Tuning a minibinder against a Streptomycetaceae guanylate cyclase domain-containing protein

The starting design is an 88-residue minibinder that rests two helices against its target, a guanylate cyclase domain-containing protein from Streptomycetaceae. All structures here, and the binding outcomes drawn from them, are computed rather than measured.

Target sequence: MGAKSRYMSILVLDVERFGRRSDVTQEWVRGRLYELLHSALESAGIAWDACVVEDRGDGAILLIPANVPKEDLTDLFIDRLHAGLRNHDRHASDEARIRLRVSLHAGDVVQDTRGWSGSAINTACRLVNADPLREVLAAAERACLALIVSGPWHEAVVVPERGGLESAAYGEVHVRAKEVDETAWVYVPGYQRPPATDTERPANLPRGKKTTVRRGGLDRGFTFDGEVRSPG

Starting design: NLEKFLEWMADALENMEVTVNLYVESVEGITADFEERLEESGGDSEAVKEITEDFERKQAKSAKRFKIQMGLGLEDMTQITKDYLASQ

Predicted starting complex, target first:
């Protein structure tokens, strides 16, 4: 045996609605995903060859050495991946667009003759497949990426705003699978907050009552006084 | 074509607006925390110095994030322009 556990960061990526594409488009999308992923990691100073990569067909699992700062994954890598995805999608057909769910978690993993295993990998996979994450991405029509991080990950890098992270941009969600109910946090690059889904929040949340939206009006009945902070 | 170029530029500008809004929120939060800690300090000179240095550090960190994010937005717009010119 001789297998030893190692603490690693775990990155899981899944392509939204991957299987709806033709076989030829699926193969091309997989190739483009790996090109974008490789480029984003290198741009963040993370060597591809230092990572363990497991292809999942419609996505990937990466095990990243513990000496890579979590903030580099959460901040620099996500920024570069988002930029690459935006550029890709501008020139892609609707079928070839890439919209990603991404999860980040860390924990002990074990390598044996069959590959890599551990409850931390299962957690990262559960997070990337979580209904709240799927719903947030679906509601974020202009997004190309939605990130979910585990509670421990959020506490370690997002709460202290390591690297330059904006904690206010993250939204709390509850991930329920079988008998597990765990807190996780979602971020959508390009959004000030993850889009709300109507069934996610109790009425007593700090943001209060956002049950009425009026086109051209304000929440508190503001009137436009003729001064406009126009972009141009 | 020109319509696509303009749509892509508008989208890039929308992302940059989000960056500005997040920066403003960060500054507002940092400032509010600073003022609360000053009140709690009772004016003790060493506490005030430490609170001020922490405020300055947090402001510098927020400004650095803002600069990086705006730079990414400008890179995005530059790429959109290059792609449009290449299509001519």
């Amino acid at each position: 045996m001789g297998a030893k556990s190692r603490y690693m960061s775990i990155l899981v990526l899944d392509v939204e609605r991957f299987g709806r594409r033709s076989d030829v488009t699926q193969e091309w999308v997989r190739g483009r995903l790996y090109e974008l992923l490789h480029s984003a990691l290198e741009s963040a100073g993370i060597a591809w060859d230092a990572c363990v990569v497991e292809d999942r067909g419609d996505g990937a699992i990466l095990l990243i050495p513990a000496n890579v700062p979590k903030e580099d994954l959460t901040d620099l890598f996500i920024d570069r991946l988002h930029a690459g995805l935006r550029n890709h999608d501008r020139h892609a057909s609707d079928e070839a667009r890439i919209r990603l769910r991404v999860s980040l978690h860390a924990g002990d993993v074990v390598q044996d003759t069959r590959g890599w295993s551990g409850s931390a990998i299962n957690t990262a996979c559960r997070l990337v497949n979580a209904d709240p994450l799927r719903e947030v991405l679906a509601a974020a029509e202009r997004a190309c990426l939605a990130l979910i991080v585990s509670g421990p990950w959020h506490e370690a890098v997002v709460v202290p705003e390591r690297g330059g992270l904006e904690s206010a941009a993250y939204g709390e969600v509850h991930v329920r699978a079988k008998e597990v109910d765990e807190t996780a946090w979602v971020y959508v690059p390009g959004y000030q907050r993850p889009p709300a889904t109507d069934t996610e929040r109790p009425a007593n949340l700090p943001r209060g009552k956002k049950t009425t939206v009026r086109r051209g009006g304000l929440d508190r009945g503001f009137t436009f006084d003729g001064e406009v902070r126009s972009p141009g | 074509n020109l319509e696509k170029f303009l749509e892509w530029m508008a989208d890039a500008l929308e992302n940059m607006e989000v960056t500005v809004n997040l920066y403003v929120e960060s500054v507002e939060g940092i400032t509010a925390d600073f003022e609360e800690r000053l009140e709690e300090s009772g004016g003790d000179s060493e506490a005030v110095k430490e609170i001020t240095e922490d405020f300055e550090r947090k402001q510098a960190k927020s400004a650095k994030r803002f600069k990086i994010q705006m730079g990414l937005g400008l890179e995005d717009m530059t790429q959109i322009t290059k792609d449009y010119l290449a299509s001519q």

On the binder's first helix, Asp11 and Glu14 pair with target Arg142, while Val18 and Leu22 lie against the target loop around Gln192. On the second, binder Arg65 reaches target Asp75 and Asp79, and binder Asp76 meets target Arg86 and Arg90. This design is the current lead until another improves on it.

1. What does W8D/N15Q do to predicted binding? It improves it. On the first helix, binder Trp8 lies against target Arg90 and His91, whereas Asp8 keeps only Arg90, whose charge may suit an acid. Binder Asn15 hardly reaches the target, but the longer Gln15 hydrogen-bonds to target His82 and rests on Arg86. Neither mutation is tested alone, and both carry forward.

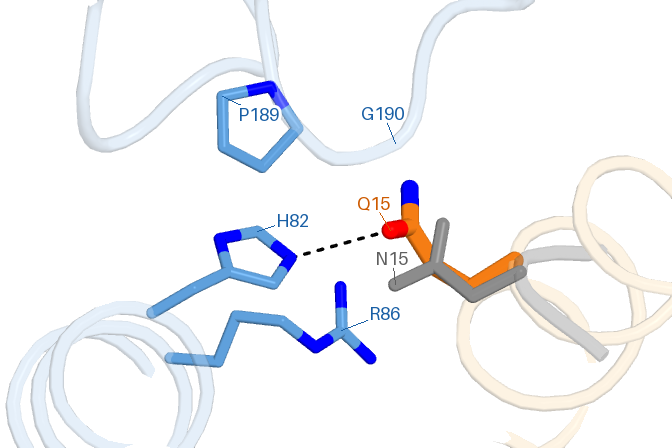
N15Q beside target His82, Arg86 and Gly190, with the old side chain in gray, the new one in orange and target residues in blue. Dashes in these pictures mark polar contacts in a single prediction; some don't hold up in repeat predictions, and the text doesn't count them.

2. Would Q69R bind any differently from the current lead in the model? Yes, more strongly. Binder Gln69, on the second helix, only grazes target Asp79 and Tyr187. Arg69 forms salt bridges with target Asp79 and Glu166 and a hydrogen bond to Tyr187, so a long, positive side chain appears to suit this acidic patch. The binder also shifts, pairing its Asp33 and Arg57 with target Arg162 and Glu161. The mutation is kept.

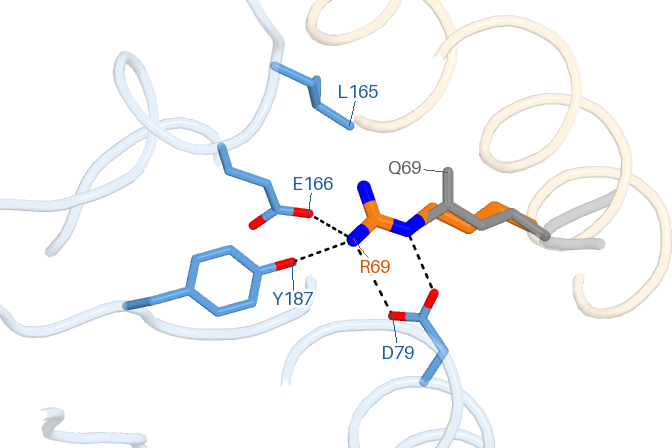
Q69R with target Asp79, Leu165, Glu166 and Tyr187.

3. Does E25Y/R65Q/I80E improve predicted binding, or is it a liability? It is a severe liability, and the binder can no longer be placed reliably. In the current lead, binder Glu25 pairs with target Arg193, binder Arg65 pairs with target Asp75, and binder Ile80 rests on target Arg90. Lost charge pairing or lost nonpolar contact could be responsible.

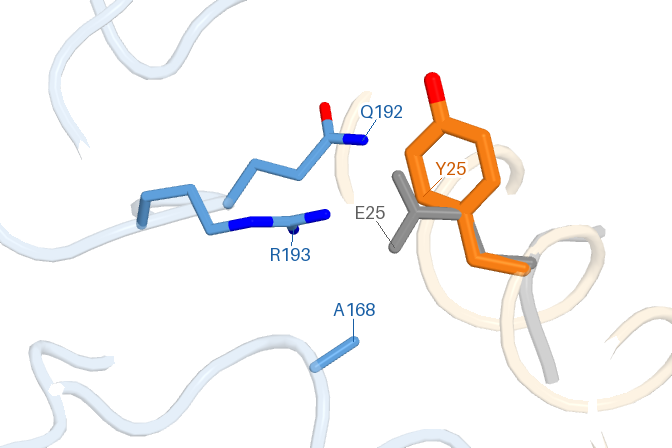
E25Y laid onto the earlier pose, near target Ala168, Gln192 and Arg193.

4. How does A12Y/D76E/Q79S affect modelled binding? It improves it. Binder position 12 only brushes target Arg86, before and after. On the second helix, Glu76 keeps the aspartate's salt bridges to target Arg86 and Arg90 and also lies against Arg90. Binder Ser79 hydrogen-bonds to target Asn87 and Arg90, where glutamine merely skimmed Asn87. These second-helix mutations seem the likelier contributors, and all three enter the current lead.

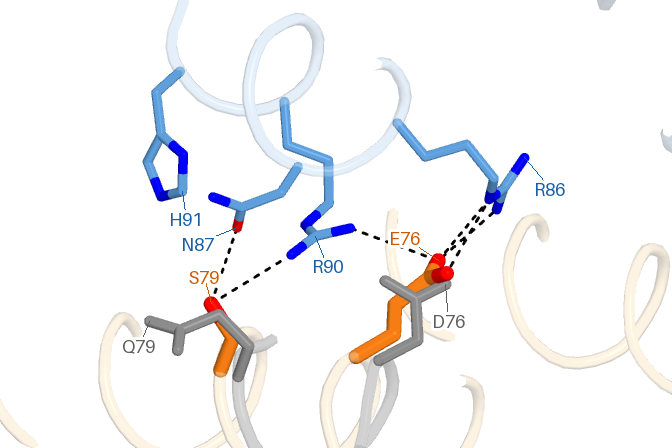
D76E/Q79S with target Arg86, Asn87, Arg90 and His91.

5. Would I30L/K61L/I68V change how well the binder is predicted to hold? No, hardly at all. Binder Lys61 gives up salt bridges to target Glu71 and Glu161, position 30 leaves target Gly163 and Gly164, and position 68 leaves target Leu76. The binder resettles with new packing against target Gln192, which may compensate. The current lead stays.

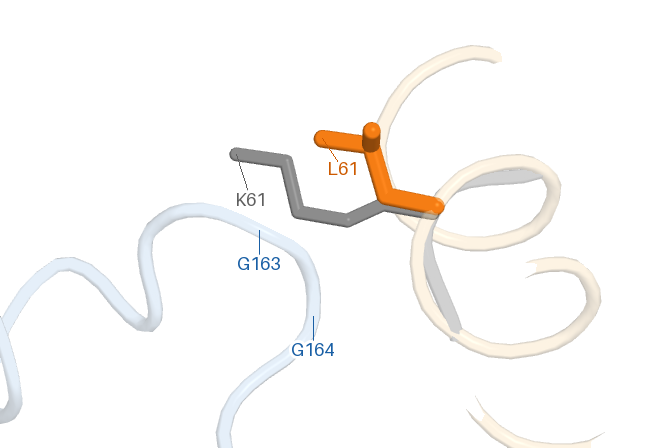
K61L near target Gly163 and Gly164, with the old binder laid onto the new pose.

6. Is L22F an improvement or a liability? It is a predicted liability. On the first helix, Phe22 keeps leucine's contacts with target Glu166 and Gln192 and adds Ala169. However, the binder moves, and its Asp33 and Arg57 lose their salt bridges. The bulkier ring may gain local contact at the expense of the wider fit.

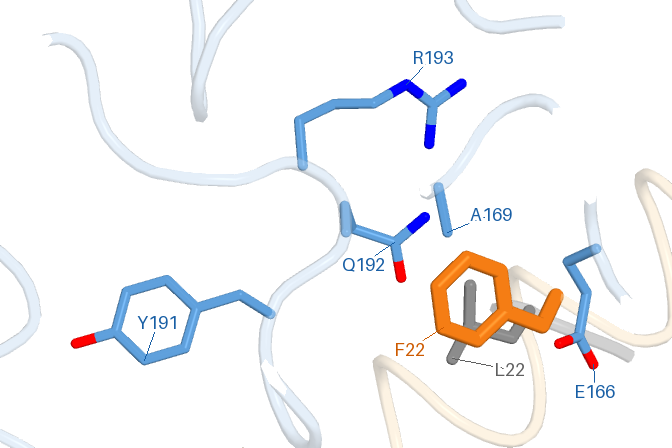
L22F among target Glu166, Ala169, Tyr191 and Gln192.

7. What is the effect of D33Y on computed binding? Essentially none. Binder Asp33, on the first helix, forms a salt bridge with target Arg162, and Tyr33 lies against that arginine instead. Aromatic rings often sit well on arginine, so the trade may be even. The mutation is not kept.

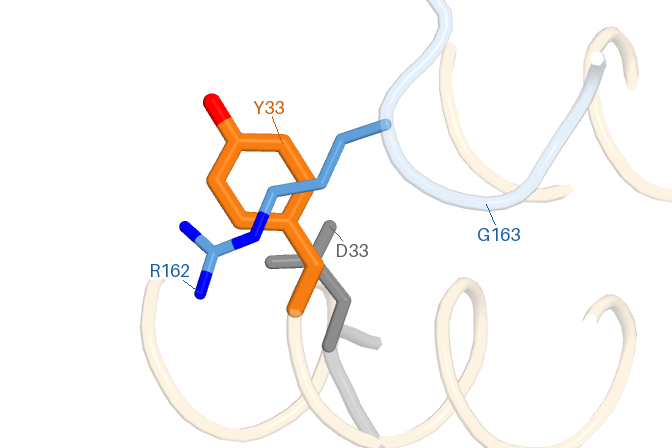
D33Y beside target Arg162 and Gly163.

8. Would D8E/R65N/L72W bind any differently from the current lead? Yes, far more weakly by prediction, with no dependable placement. Binder Asp8 had touched target Arg90, and binder Arg65 had paired with target Asp75, Asp79 and Glu166, which neutral asparagine cannot match. Tryptophan may also crowd the spot that binder Leu72 fills against target Asp79, Arg80 and Ala83. The effects cannot be separated.

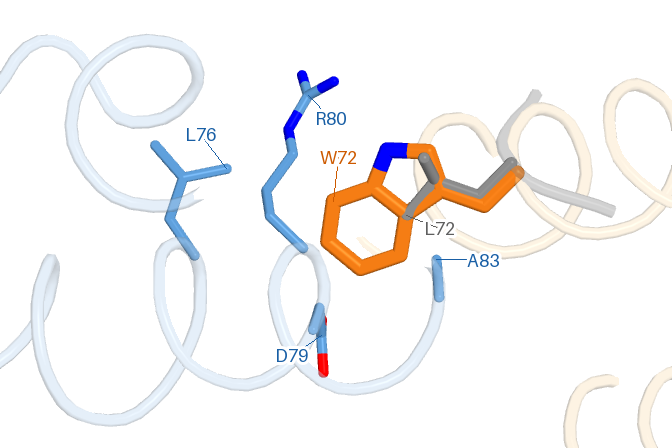
L72W laid onto the earlier pose, with target Leu76, Asp79, Arg80 and Ala83.

9. Does N21K/R69G help predicted binding or hurt it? It hurts badly, leaving the binder's position uncertain. Binder Asn21 scarcely meets target Gln192, whereas binder Arg69 engages target Asp79, Glu166 and Tyr187. Glycine removes that side chain and tends to loosen helices. Given design 2, R69G is the likelier cause.

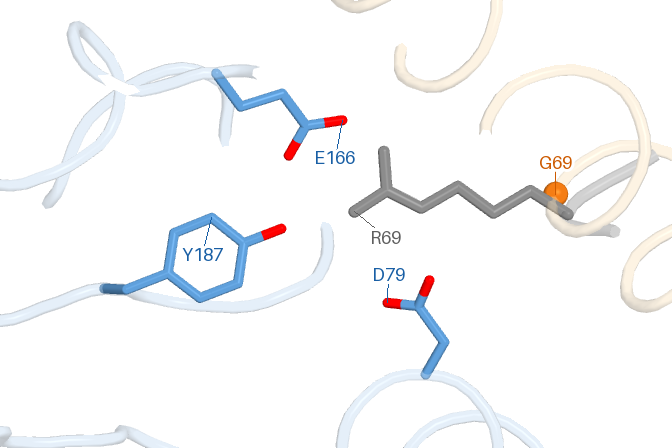
R69G laid onto the earlier pose, with target Asp79, Glu166 and Tyr187.

10. What does E76A do to modelled binding? It impairs it. Binder Glu76 bridges target Arg86 and Arg90, while alanine makes no lasting contact. The binder shifts and its Asp8 and Asp83 pair with target Arg90, apparently without making up the loss. This single mutation supports the value of an acid at position 76.

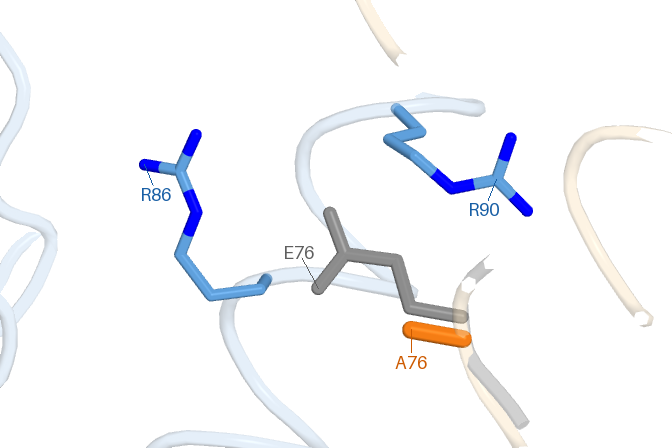
E76A with target Arg86 and Arg90.

11. Would D11Y/E25Q alter the expected strength of binding? Yes, it becomes much weaker. On the first helix, Tyr11 trades aspartate's salt bridge with target Arg86 for packing and a backbone hydrogen bond at target Arg142. Binder Gln25 loses glutamate's bonds to target Gln192 and Arg193. The binder also moves, and its Lys4 and Asp8 let go of target Arg90. Losing acids that face arginines plausibly explains the drop.

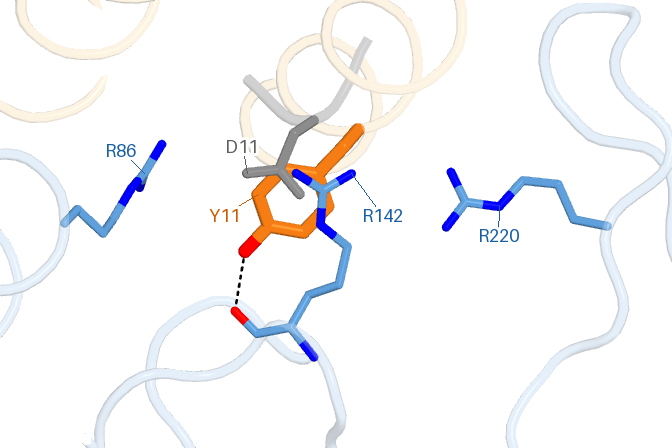
D11Y with target Arg86, Arg142 and Arg220.

12. Does Q15N/D33F improve binding, or is it a liability? Neither; it is predicted to be neutral and is not kept. Binder Asn15 still rests on target Arg86, and binder Phe33 replaces the salt bridge to target Arg162 with packing. Since restoring asparagine seems to cost little, W8D may have mattered more in design 1, although the surrounding sequence now differs.

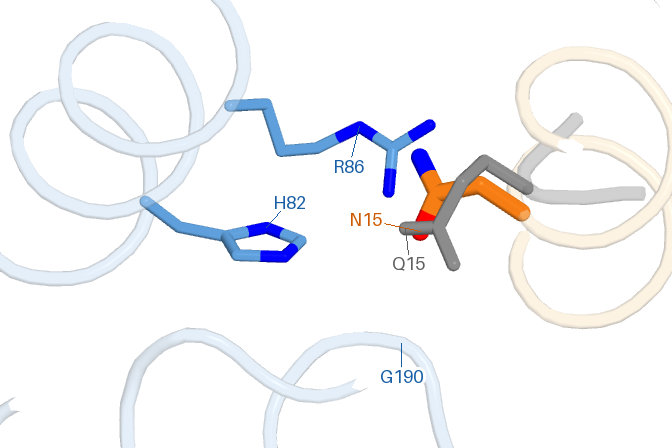
Q15N with target His82, Arg86 and Gly190.

13. How does predicted binding respond to D8E/E14K/V18L? It falls sharply, and no trustworthy arrangement emerges. On the first helix, Lys14 puts a positive charge where glutamate paired with target Arg142, probably causing repulsion. Larger side chains may also disturb the fit of binder position 18 on target Gly190 and Tyr191, or of position 8 on target Arg90.

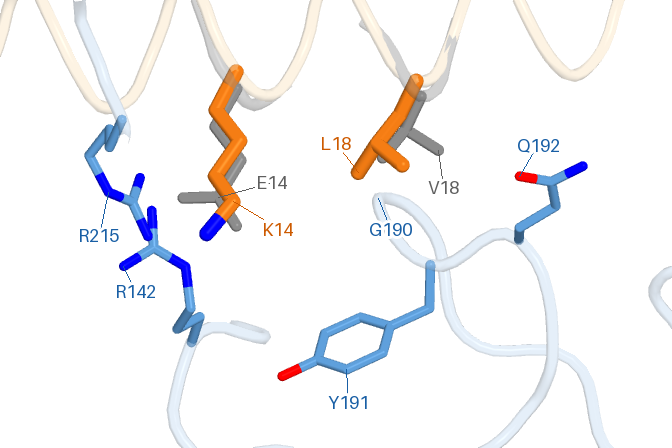
E14K/V18L laid onto the earlier pose, near target Arg142, Gly190 and Tyr191.

14. Would I30V/R69E bind any differently in the model? Yes, far more weakly, and with no reliable placement. Binder Ile30 had rested on target Gly164, though design 5 tolerated losing that contact. Binder Glu69 reverses the charge facing target Asp79 and Glu166, so repulsion there is the more plausible explanation.

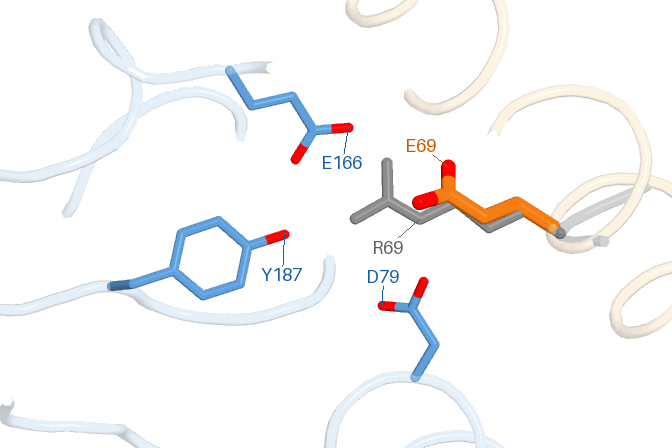
R69E laid onto the earlier pose, with target Asp79, Glu166 and Tyr187.

15. Is E14D/V18E/L72A a gain or a liability? It is a large predicted liability, and the binder finds no convincing position. Binder Asp14 may be too short to reach target Arg142, and binder Glu18 brings charge to a packing site on target Gly190 and Tyr191. Binder Ala72 lacks most of the side chain that covered target Asp79, Arg80 and Ala83. Any of these could contribute.

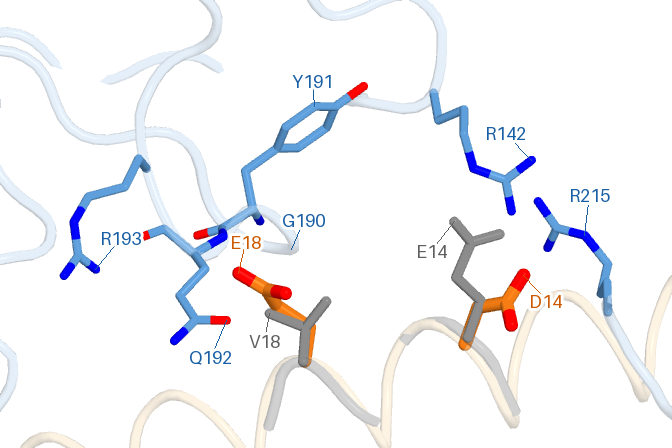
E14D/V18E laid onto the earlier pose, near target Arg142, Gly190 and Tyr191.

16. What does D33Q/K61Q/I80E do to computed binding? It greatly impairs it. Binder positions 33 and 61 lose their salt bridges, Glu80 only grazes the target Arg90 that isoleucine leaned on, and the binder shifts. Designs 5 and 7 tolerated losing those bridges separately, so suspicion falls on I80E, also present in design 3, or on the combined losses.

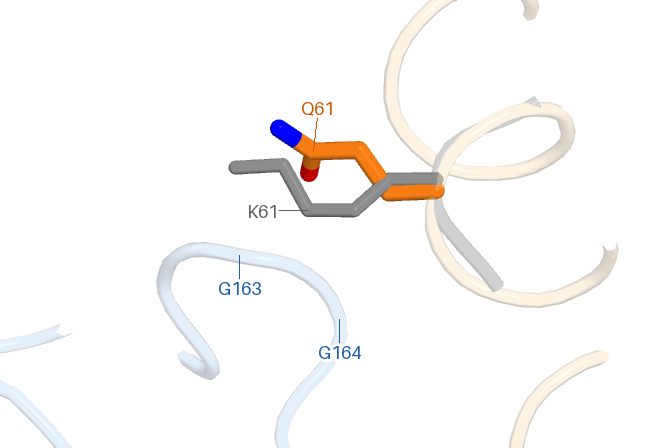
K61Q near target Gly163 and Gly164, with the old binder laid onto the new pose.

17. Would E25S bind any differently from the current lead? No, predicted binding is about the same, and the mutation is not kept. Binder Ser25 gives up glutamate's hydrogen bond to target Gln192 and salt bridge to Arg193, and just brushes target Gly163. Those bonds appear dispensable, which points toward D11Y as the larger problem in design 11.

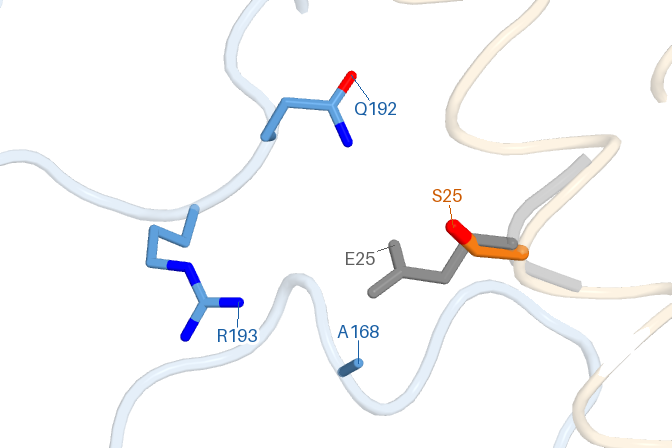
E25S with target Ala168, Gln192 and Arg193.

The best overall is design 4, which carries W8D/A12Y/N15Q/Q69R/D76E/Q79S. Its interface is modelled with confidence, and it is predicted to bind far better than the starting design.

Final design: NLEKFLEDMADYLEQMEVTVNLYVESVEGITADFEERLEESGGDSEAVKEITEDFERKQAKSAKRFKIRMGLGLEEMTSITKDYLASQ

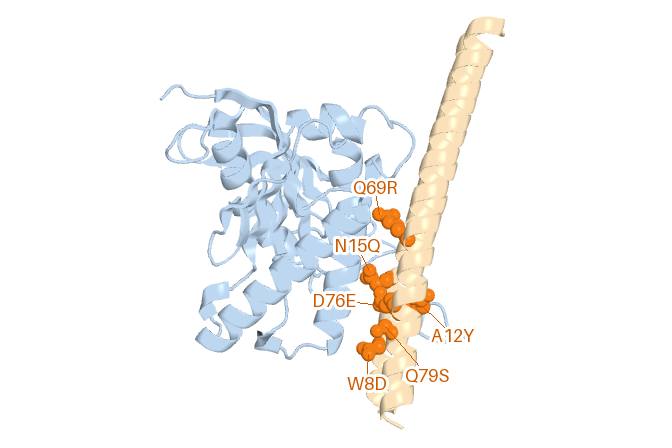
The final complex, with the target in pale blue, the binder in pale orange and side chains that differ from the start as orange spheres.

The predictions favor a binder that matches the target's charged patches. The clearest evidence supports arginine at binder position 69, facing target Asp79 and Glu166, and an acid at 76, facing target Arg86 and Arg90. Combined mutations suggest, less firmly, keeping binder Arg65, acids at 11 and 14, and moderately sized nonpolar side chains at 18, 72 and 80.

Some salt bridges appear optional, since binder position 33 accepts an aromatic ring and position 25 accepts serine. The predictions argue against enlarging binder Leu22 to phenylalanine, stripping the charge from positions 69 or 76, or setting like charges opposite each other across the interface.